User: The target is the protein translation factor SUI1 homolog from Sulfurisphaera tokodaii.

Target sequence: MSDNLCGGLPPEICEQLNKEEQFIKIKVEKRRYGKEVTIIEGLSGSDVELKKIASELKSKLAAGGTVKNGKIELQGDHRERVKELLMKMGYPESNIIIIE

Starting nanobody, numbered sequentially: ELQLVESGGGLVQAGGSLTVSCAASGRTSSIRFMAWSRQAPGKERELVAGIKGMGKLHYADTVKGRFTISRDNAKNTLYLQMNSLKPEDTAMYYCAAVMFSEDPGYKWAVYWGQGTQVTVSG

Computed backbone of the complex, before any changes:
């Protein structure tokens, strides 16, 4: 696919606009044996794009995880750190909600 | 759709000032980003300044401190105030706007104006 996805403007302009249009929810679910899973919802990228984001989060958090049903799941409770990492990736803080 | 019409270009002496304008018409409420780009003969088009939504600004390093981008939402007009102009600022200045695409397969539609020539002598 051509780097002209932004119609002659630098591609990073449209990439940042994509991030600014996403509204992200970060929550924790309890699983069997008391294990906690951080779930990230609202990312609107392709499965490939979500897997790239998940891979970076897993690496930075030293946590296992997967992409399932358009959501990123990370082993453990990483809500605050995930918010920080997503902000560093360019997602606006005002568009990120941590759900208790 | 969206139409963009630039105006205000001309000949100006080095060290002088000039304001170029871009009037937008059509689906102006859907605009997510507006920008000025420029292209000198034989060179690639360069993003000069951009404005996101209601006010986040971007400037190329070559114009920072000399150029000011602004938008009048009531008039749907984008401005570029250019101060301390140099001969290397000589270029065709193009207005661009980005909005959601109505075409499947593309998320963003980008519209360009026809351009307005700025020539800095001396």
């Amino acid at each position: 696919m051509s780097d002209n996805l932004c119609g002659g403007l630098p591609p990073e302009i449209c990439e940042q606009l994509n991030k600014e249009e996403q509204f992200i929810k970060i929550k924790v679910e309890k699983r069997r044996y008391g294990k906690e899973v951080t779930i990230i919802e609202g990312l609107s990228g392709s499965d490939v794009e979500l897997k790239k984001i998940a891979s970076e989060l897993k690496s930075k958090l030293a946590a296992g995880g997967t992409v399932k049903n358009g959501k990123i799941e990370l082993q453990g409770d990483h809500r605050e750190r995930v918010k920080e990492l997503l902000m560093k990736m360019g997602y606006p803080e005002s568009n990120i909600i941590i759900i208790e | 759709e969206l139409q963009l019409v630039e105006s205000g270009g001309g000949l100006v002496q080095a060290g002088g000032s000039l304001t170029v304008s871009c009037a937008a018409s059509g689906r102006t409420s859907s605009i997510r980003f507006m920008a000025w780009s420029r292209q000198a003969p034989g060179k690639e088009r360069e993003l000069v300044a951009g404005i996101k939504g209601m006010g986040k600004l971007h400037y190329a390093d070559t114009v920072k401190g000399r150029f000011t981008i602004s938008r009048d939402n009531a008039k749907n007009t984008l401005y570029l105030q250019m101060n301390s102009l140099k001969p290397e600022d000589t270029a065709m200045y193009y207005c661009a706007a980005v909005m959601f695409s109505e075409d499947p397969g593309y998320k963003w539609a980008v519209y360009w104006g026809q351009g307005t020539q700025v020539t800095v002598s001396g």

Advisor: All structures and outcomes here are model predictions, untested by experiment.

User: Up, down, or flat: predicted binding after W108S?

Advisor: Down, sharply. In the binder's CDR3, Trp108 rests against target Cys14, Leu17, Asn18 and Glu21 and hydrogen-bonds to Asn18. Serine yields no reliable pose, suggesting that this parent sequence depends on the large ring.

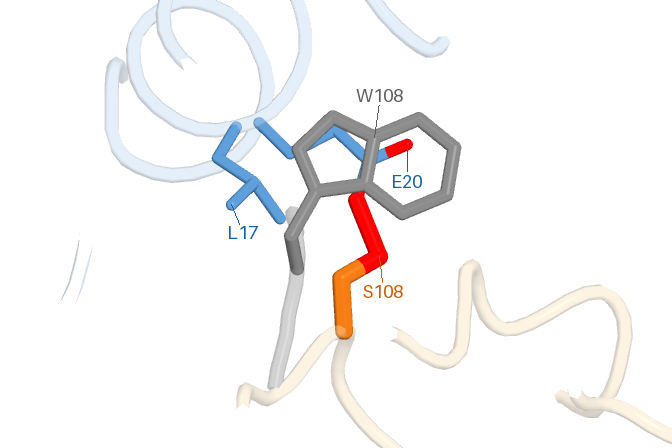
W108S near target Leu17 and Glu20, binders overlaid, with the old side chain gray, the new orange and target residues blue. Here and below, any dashes link polar atoms that lie close in one sampled model; the description keeps to bonds found in a majority of the models.

User: Before I order K107S, is it predicted to hurt binding?

Advisor: No, it's essentially neutral. CDR3's Lys107 hydrogen-bonds to target Asn18, which serine only grazes, so that bond seems dispensable. The parent sequence stays.

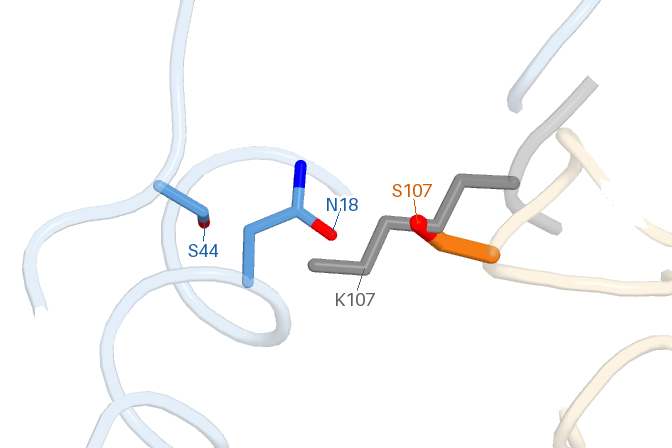
K107S with target Asn18 and Ser44.

User: What's the predicted effect of R32H?

Advisor: Negative, strongly. CDR1's Arg32 forms a salt bridge with target Glu21. The candidate has no dependable pose, perhaps because histidine is shorter and mostly uncharged.

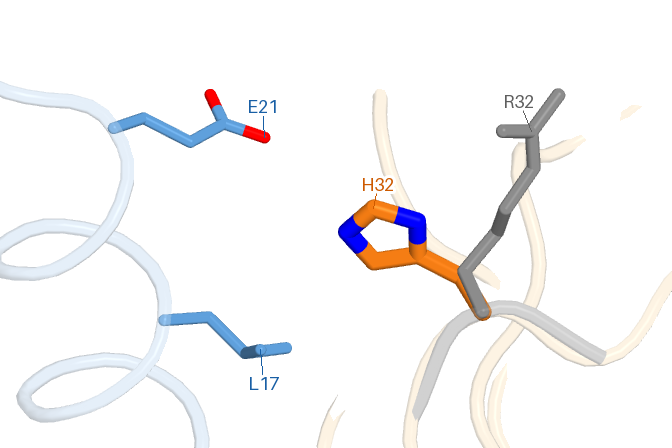
R32H with target Leu17 and Glu21, binders overlaid.

User: Is modelled binding up, down, or flat after K52F?

Advisor: Up. CDR2's Lys52 pairs with target Glu20; phenylalanine trades that salt bridge for packing across Ile13, Gln16, Leu17 and Glu20. Covering this partly hydrophobic helix probably outweighs the lost charge, though contacts elsewhere also shift. This candidate becomes the parent sequence.

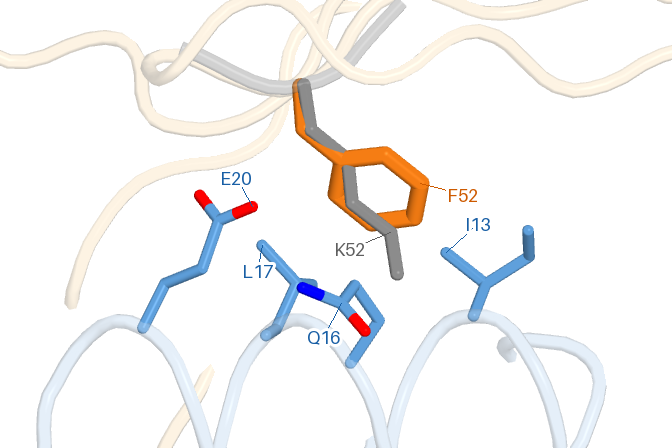
K52F with target Ile13, Gln16, Leu17 and Glu20, binders overlaid.

User: Should I expect Y106H to hurt binding?

Advisor: No, expect little change. Either ring in CDR3 touches target Asn4. Histidine adds a hydrogen bond to its backbone without evident benefit, so tyrosine stays.

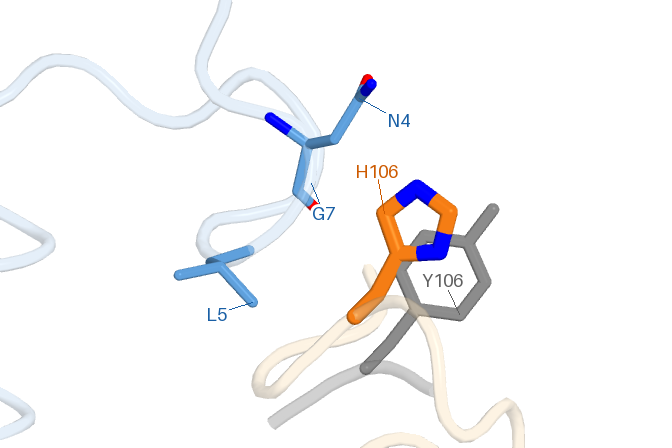
Y106H with target Asn4, Leu5 and Gly7.

User: What's the computed effect of K56R?

Advisor: Positive, slightly. Lysine and arginine at this CDR2 position both lie against target Gln16, so the contacts don't explain the gain. The mutation carries forward.

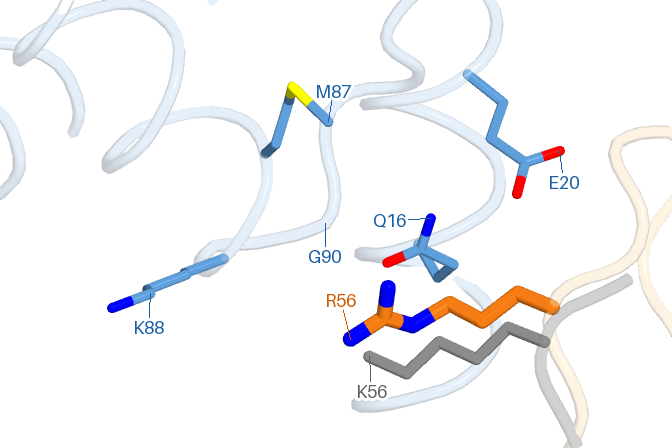
K56R with target Gln16, Glu20 and Met87.

User: Up, down, or flat for M54S?

Advisor: Predicted binding goes up. CDR2's Met54 leans on target Glu20 and Pro92. Serine keeps the proline contact and hydrogen-bonds to Glu20 through backbone and side chain, so a small polar residue seems to suit this acidic spot. It joins the parent sequence.

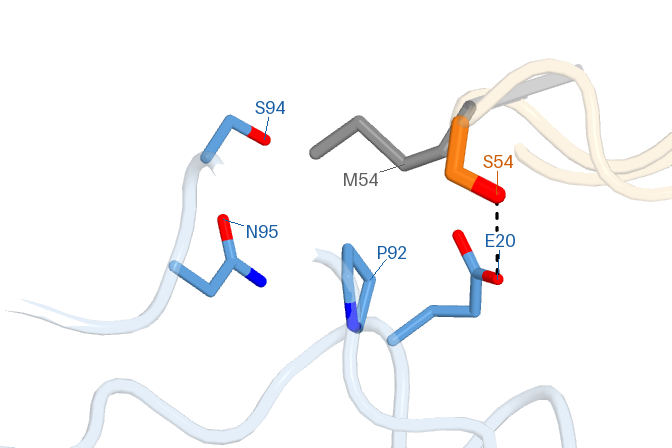
M54S with target Glu20 and Pro92.

User: Before R56N goes on the order sheet, is there a predicted cost?

Advisor: No, it's about even. Binder Arg56 touches target Gln16, whereas asparagine hydrogen-bonds to Glu20, possibly a fair exchange. Arginine stays.

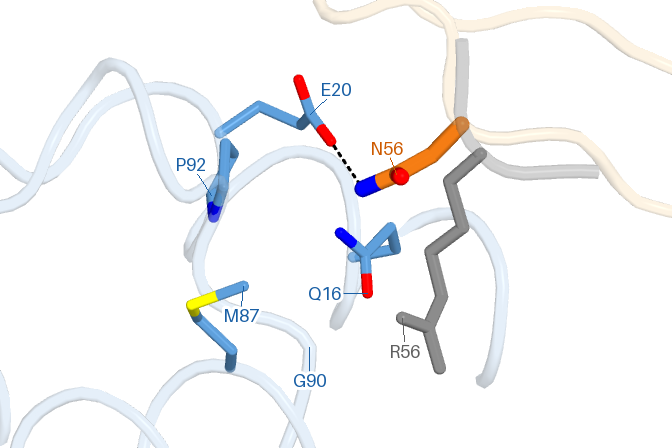
R56N with target Gln16 and Glu20.

User: The modelled effect of H58E?

Advisor: Neutral. CDR2's His58 sits against target Ile13, which glutamate hardly reaches. New packing elsewhere, including binder Phe33 on target Leu9, may offset the losses. The mutation isn't kept.

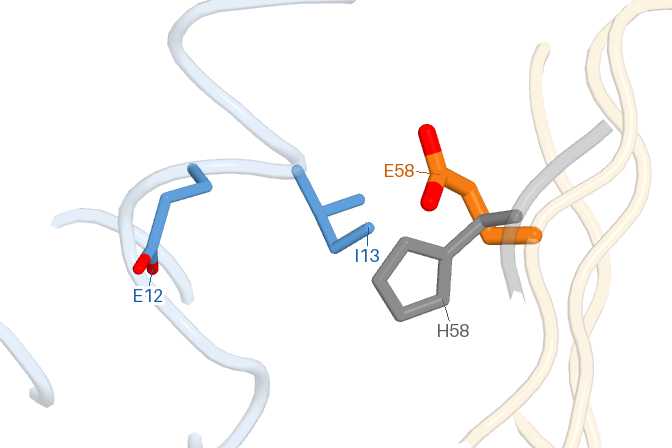
H58E with target Glu12 and Ile13.

User: Which way does predicted binding go with R32H on the current parent sequence?

Advisor: Down. Histidine loses the salt bridge to target Glu21 and only brushes Leu17. Binder Lys107 now pairs with that glutamate, but apparently cannot stand in for the arginine.

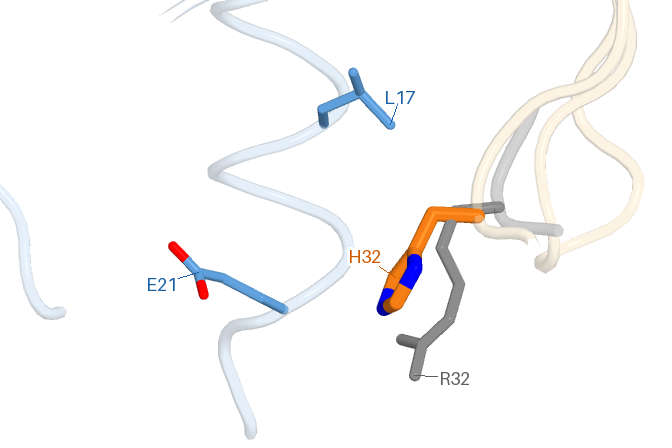
R32H with target Leu17 and Glu21.

User: Is W108F expected to weaken binding?

Advisor: No, it's roughly level. Phenylalanine lacks tryptophan's hydrogen bonds to target Leu5 and Asn18, and binder Arg32 loses its salt bridge. The ring still covers target Leu9 and Leu17 and adds Cys14, which may compensate. Tryptophan stays.

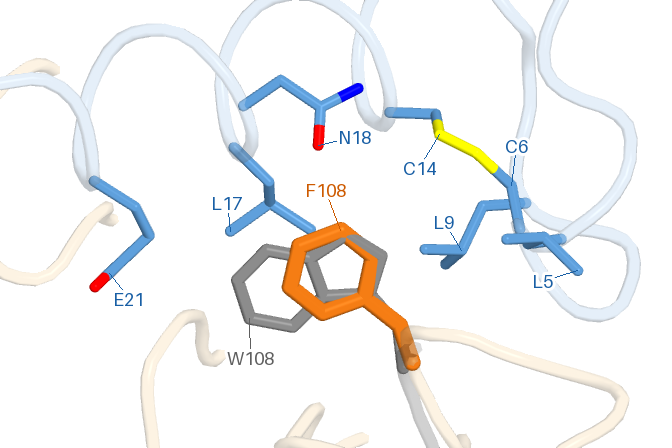
W108F with target Leu5, Leu9, Cys14, Leu17 and Asn18.

User: What's the predicted effect of K107N?

Advisor: Negative, slightly. Asparagine keeps the backbone hydrogen bond with target Leu5 but loses lysine's packing there and its bond to Asn18. Since serine is tolerated in an earlier candidate, the cost may instead come from binder Trp108 losing its own backbone bond to target Leu5.

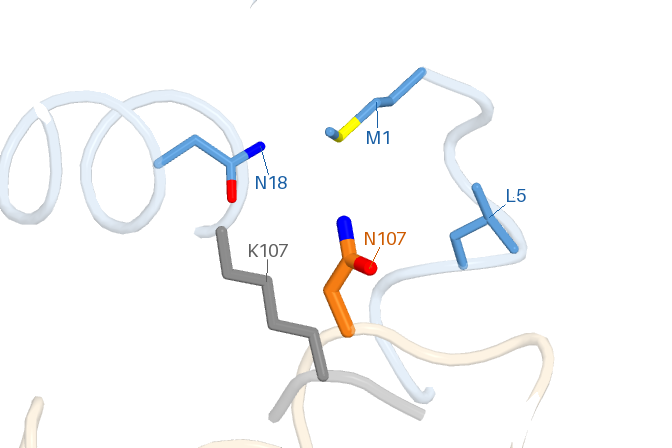
K107N with target Met1, Leu5 and Asn18.

User: Up, down, or flat: computed binding after S54N?

Advisor: Down, by a lot. Asparagine still hydrogen-bonds to target Glu20, but serine's backbone bond to it and contact with Pro92 disappear, as do CDR3's backbone bonds to target Leu5. Polarity alone seems insufficient; serine's fit probably matters.

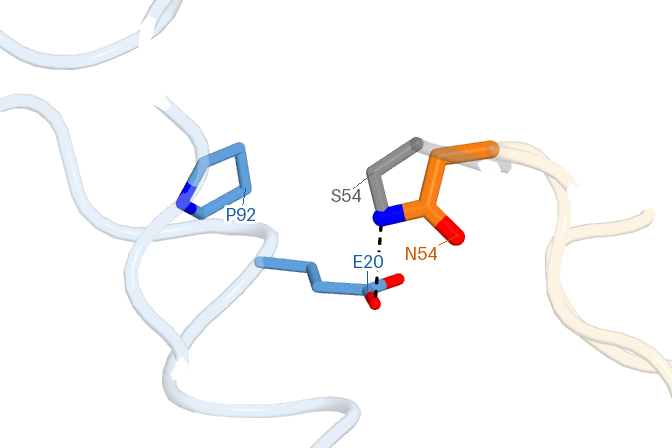
S54N with target Glu20 and Pro92.

User: If I order R56L, should I expect binding to suffer?

Advisor: No, the prediction is essentially unchanged. Leucine meets target Gln16 as arginine does, suggesting positive charge is optional here. The parent sequence stands.

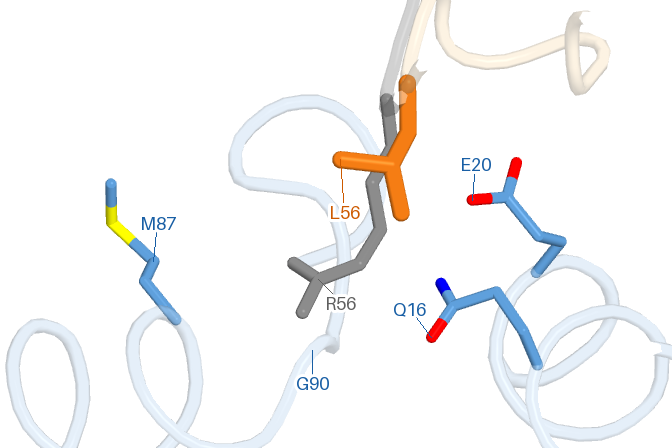
R56L with target Gln16, Glu20 and Met87.

User: A verdict on the predicted effect of F100K?

Advisor: Neutral. CDR3's Phe100 rests on target Glu21, and lysine substitutes a salt bridge. Pairing charges means shedding their bound water, which may cancel the gain. Phenylalanine stays.

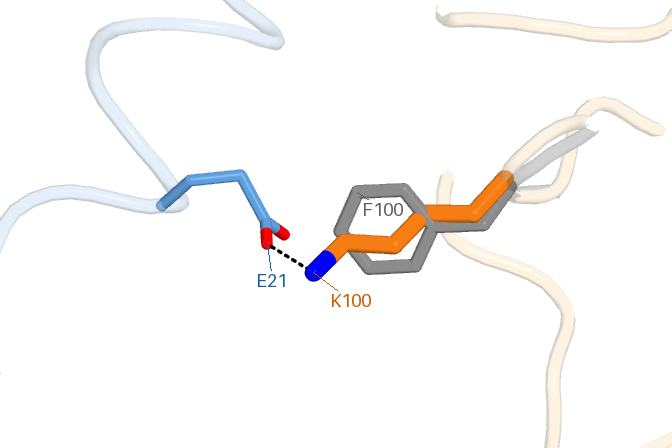
F100K with target Glu21.

User: Does modelled binding rise, fall, or hold with R56S?

Advisor: It falls. Serine gives up arginine's contact with target Gln16 and scarcely reaches Glu20, while CDR3's contacts rearrange. It may be too short either to pack like leucine or to bond like asparagine.

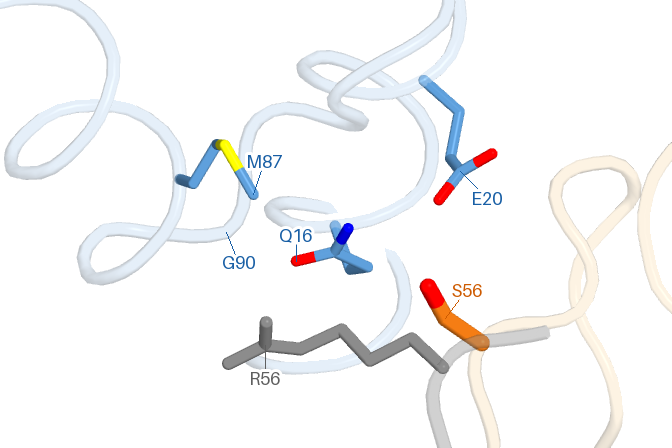
R56S with target Gln16 and Glu20.

User: Does W108N hurt predicted binding?

Advisor: No, it's about the same, and isn't adopted. Asparagine hydrogen-bonds to the backbone of target Leu5 but loses tryptophan's packing on Leu9, Leu17 and Glu21. Binder Arg32 and Lys107 gain contacts with target Leu17 and Glu21, respectively. The contrast with W108S may reflect support from the altered CDR2, but both substitution and parent sequence differ.

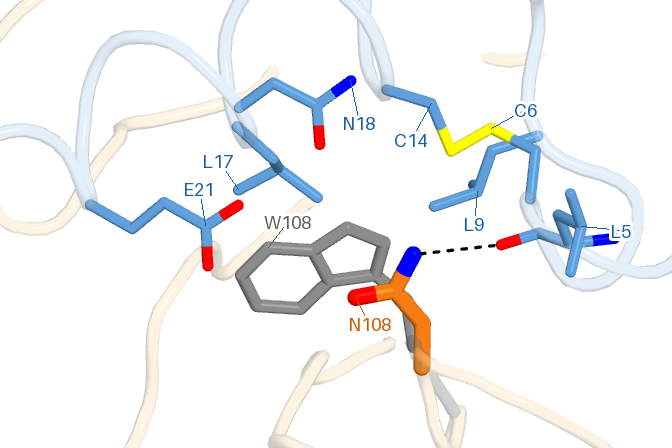
W108N with target Leu5, Leu9, Leu17 and Glu21.

User: And the computed effect of G105Y?

Advisor: Neutral. Glycine and tyrosine at this CDR3 position both just skim target Leu5, so the added ring appears to find little to hold. Glycine stays.

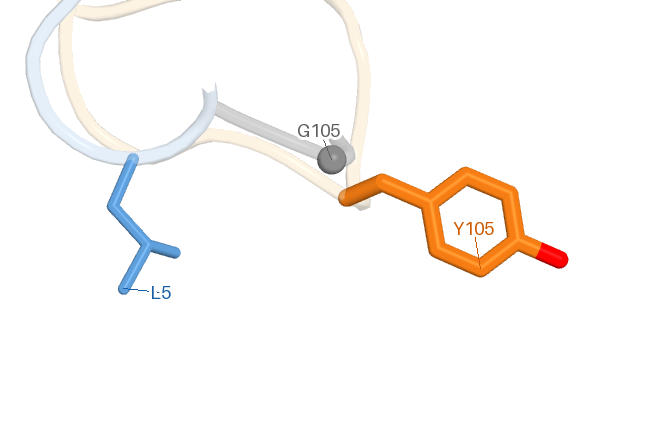
G105Y with target Leu5.

User: Which candidate ranks best overall?

Advisor: The one carrying K52F, M54S and K56R. It is predicted to bind far better than the start, with moderate confidence in the modelled interface.

Its sequence: ELQLVESGGGLVQAGGSLTVSCAASGRTSSIRFMAWSRQAPGKERELVAGIFGSGRLHYADTVKGRFTISRDNAKNTLYLQMNSLKPEDTAMYYCAAVMFSEDPGYKWAVYWGQGTQVTVSG

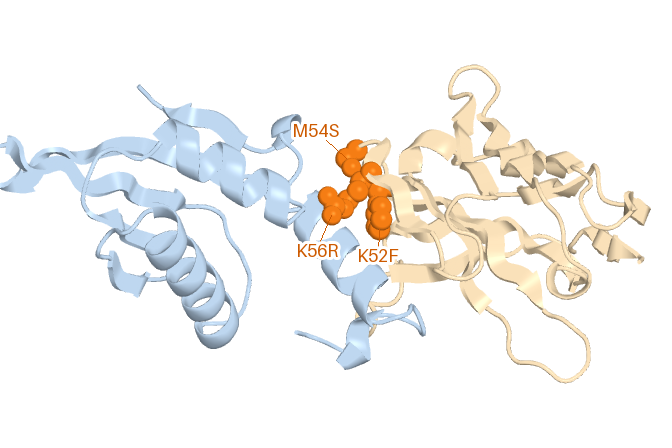
The final complex, target pale blue and binder pale orange, with side chains that differ from the start as orange spheres.

User: What does this target want from a binder?

Advisor: The predictions favor hydrophobic cover for target Ile13 and Leu17, from binder Phe52 alongside Phe33, and polar partners for the nearby glutamates: a small Ser54 bonding to target Glu20 and a long, positive Arg32 facing target Glu21. Binder position 56 does well with arginine and accepts leucine or asparagine.

In CDR3, Lys107 and Trp108 make backbone bonds to target Leu5, while binder Val98, Trp108 and Val110 cover target Leu9. With the final CDR2, position 108 also tolerates phenylalanine or asparagine.

The predictions argue against histidine at binder position 32, asparagine at 54 and, mildly, at 107, and serine at 56 or, at least in the starting sequence, at 108.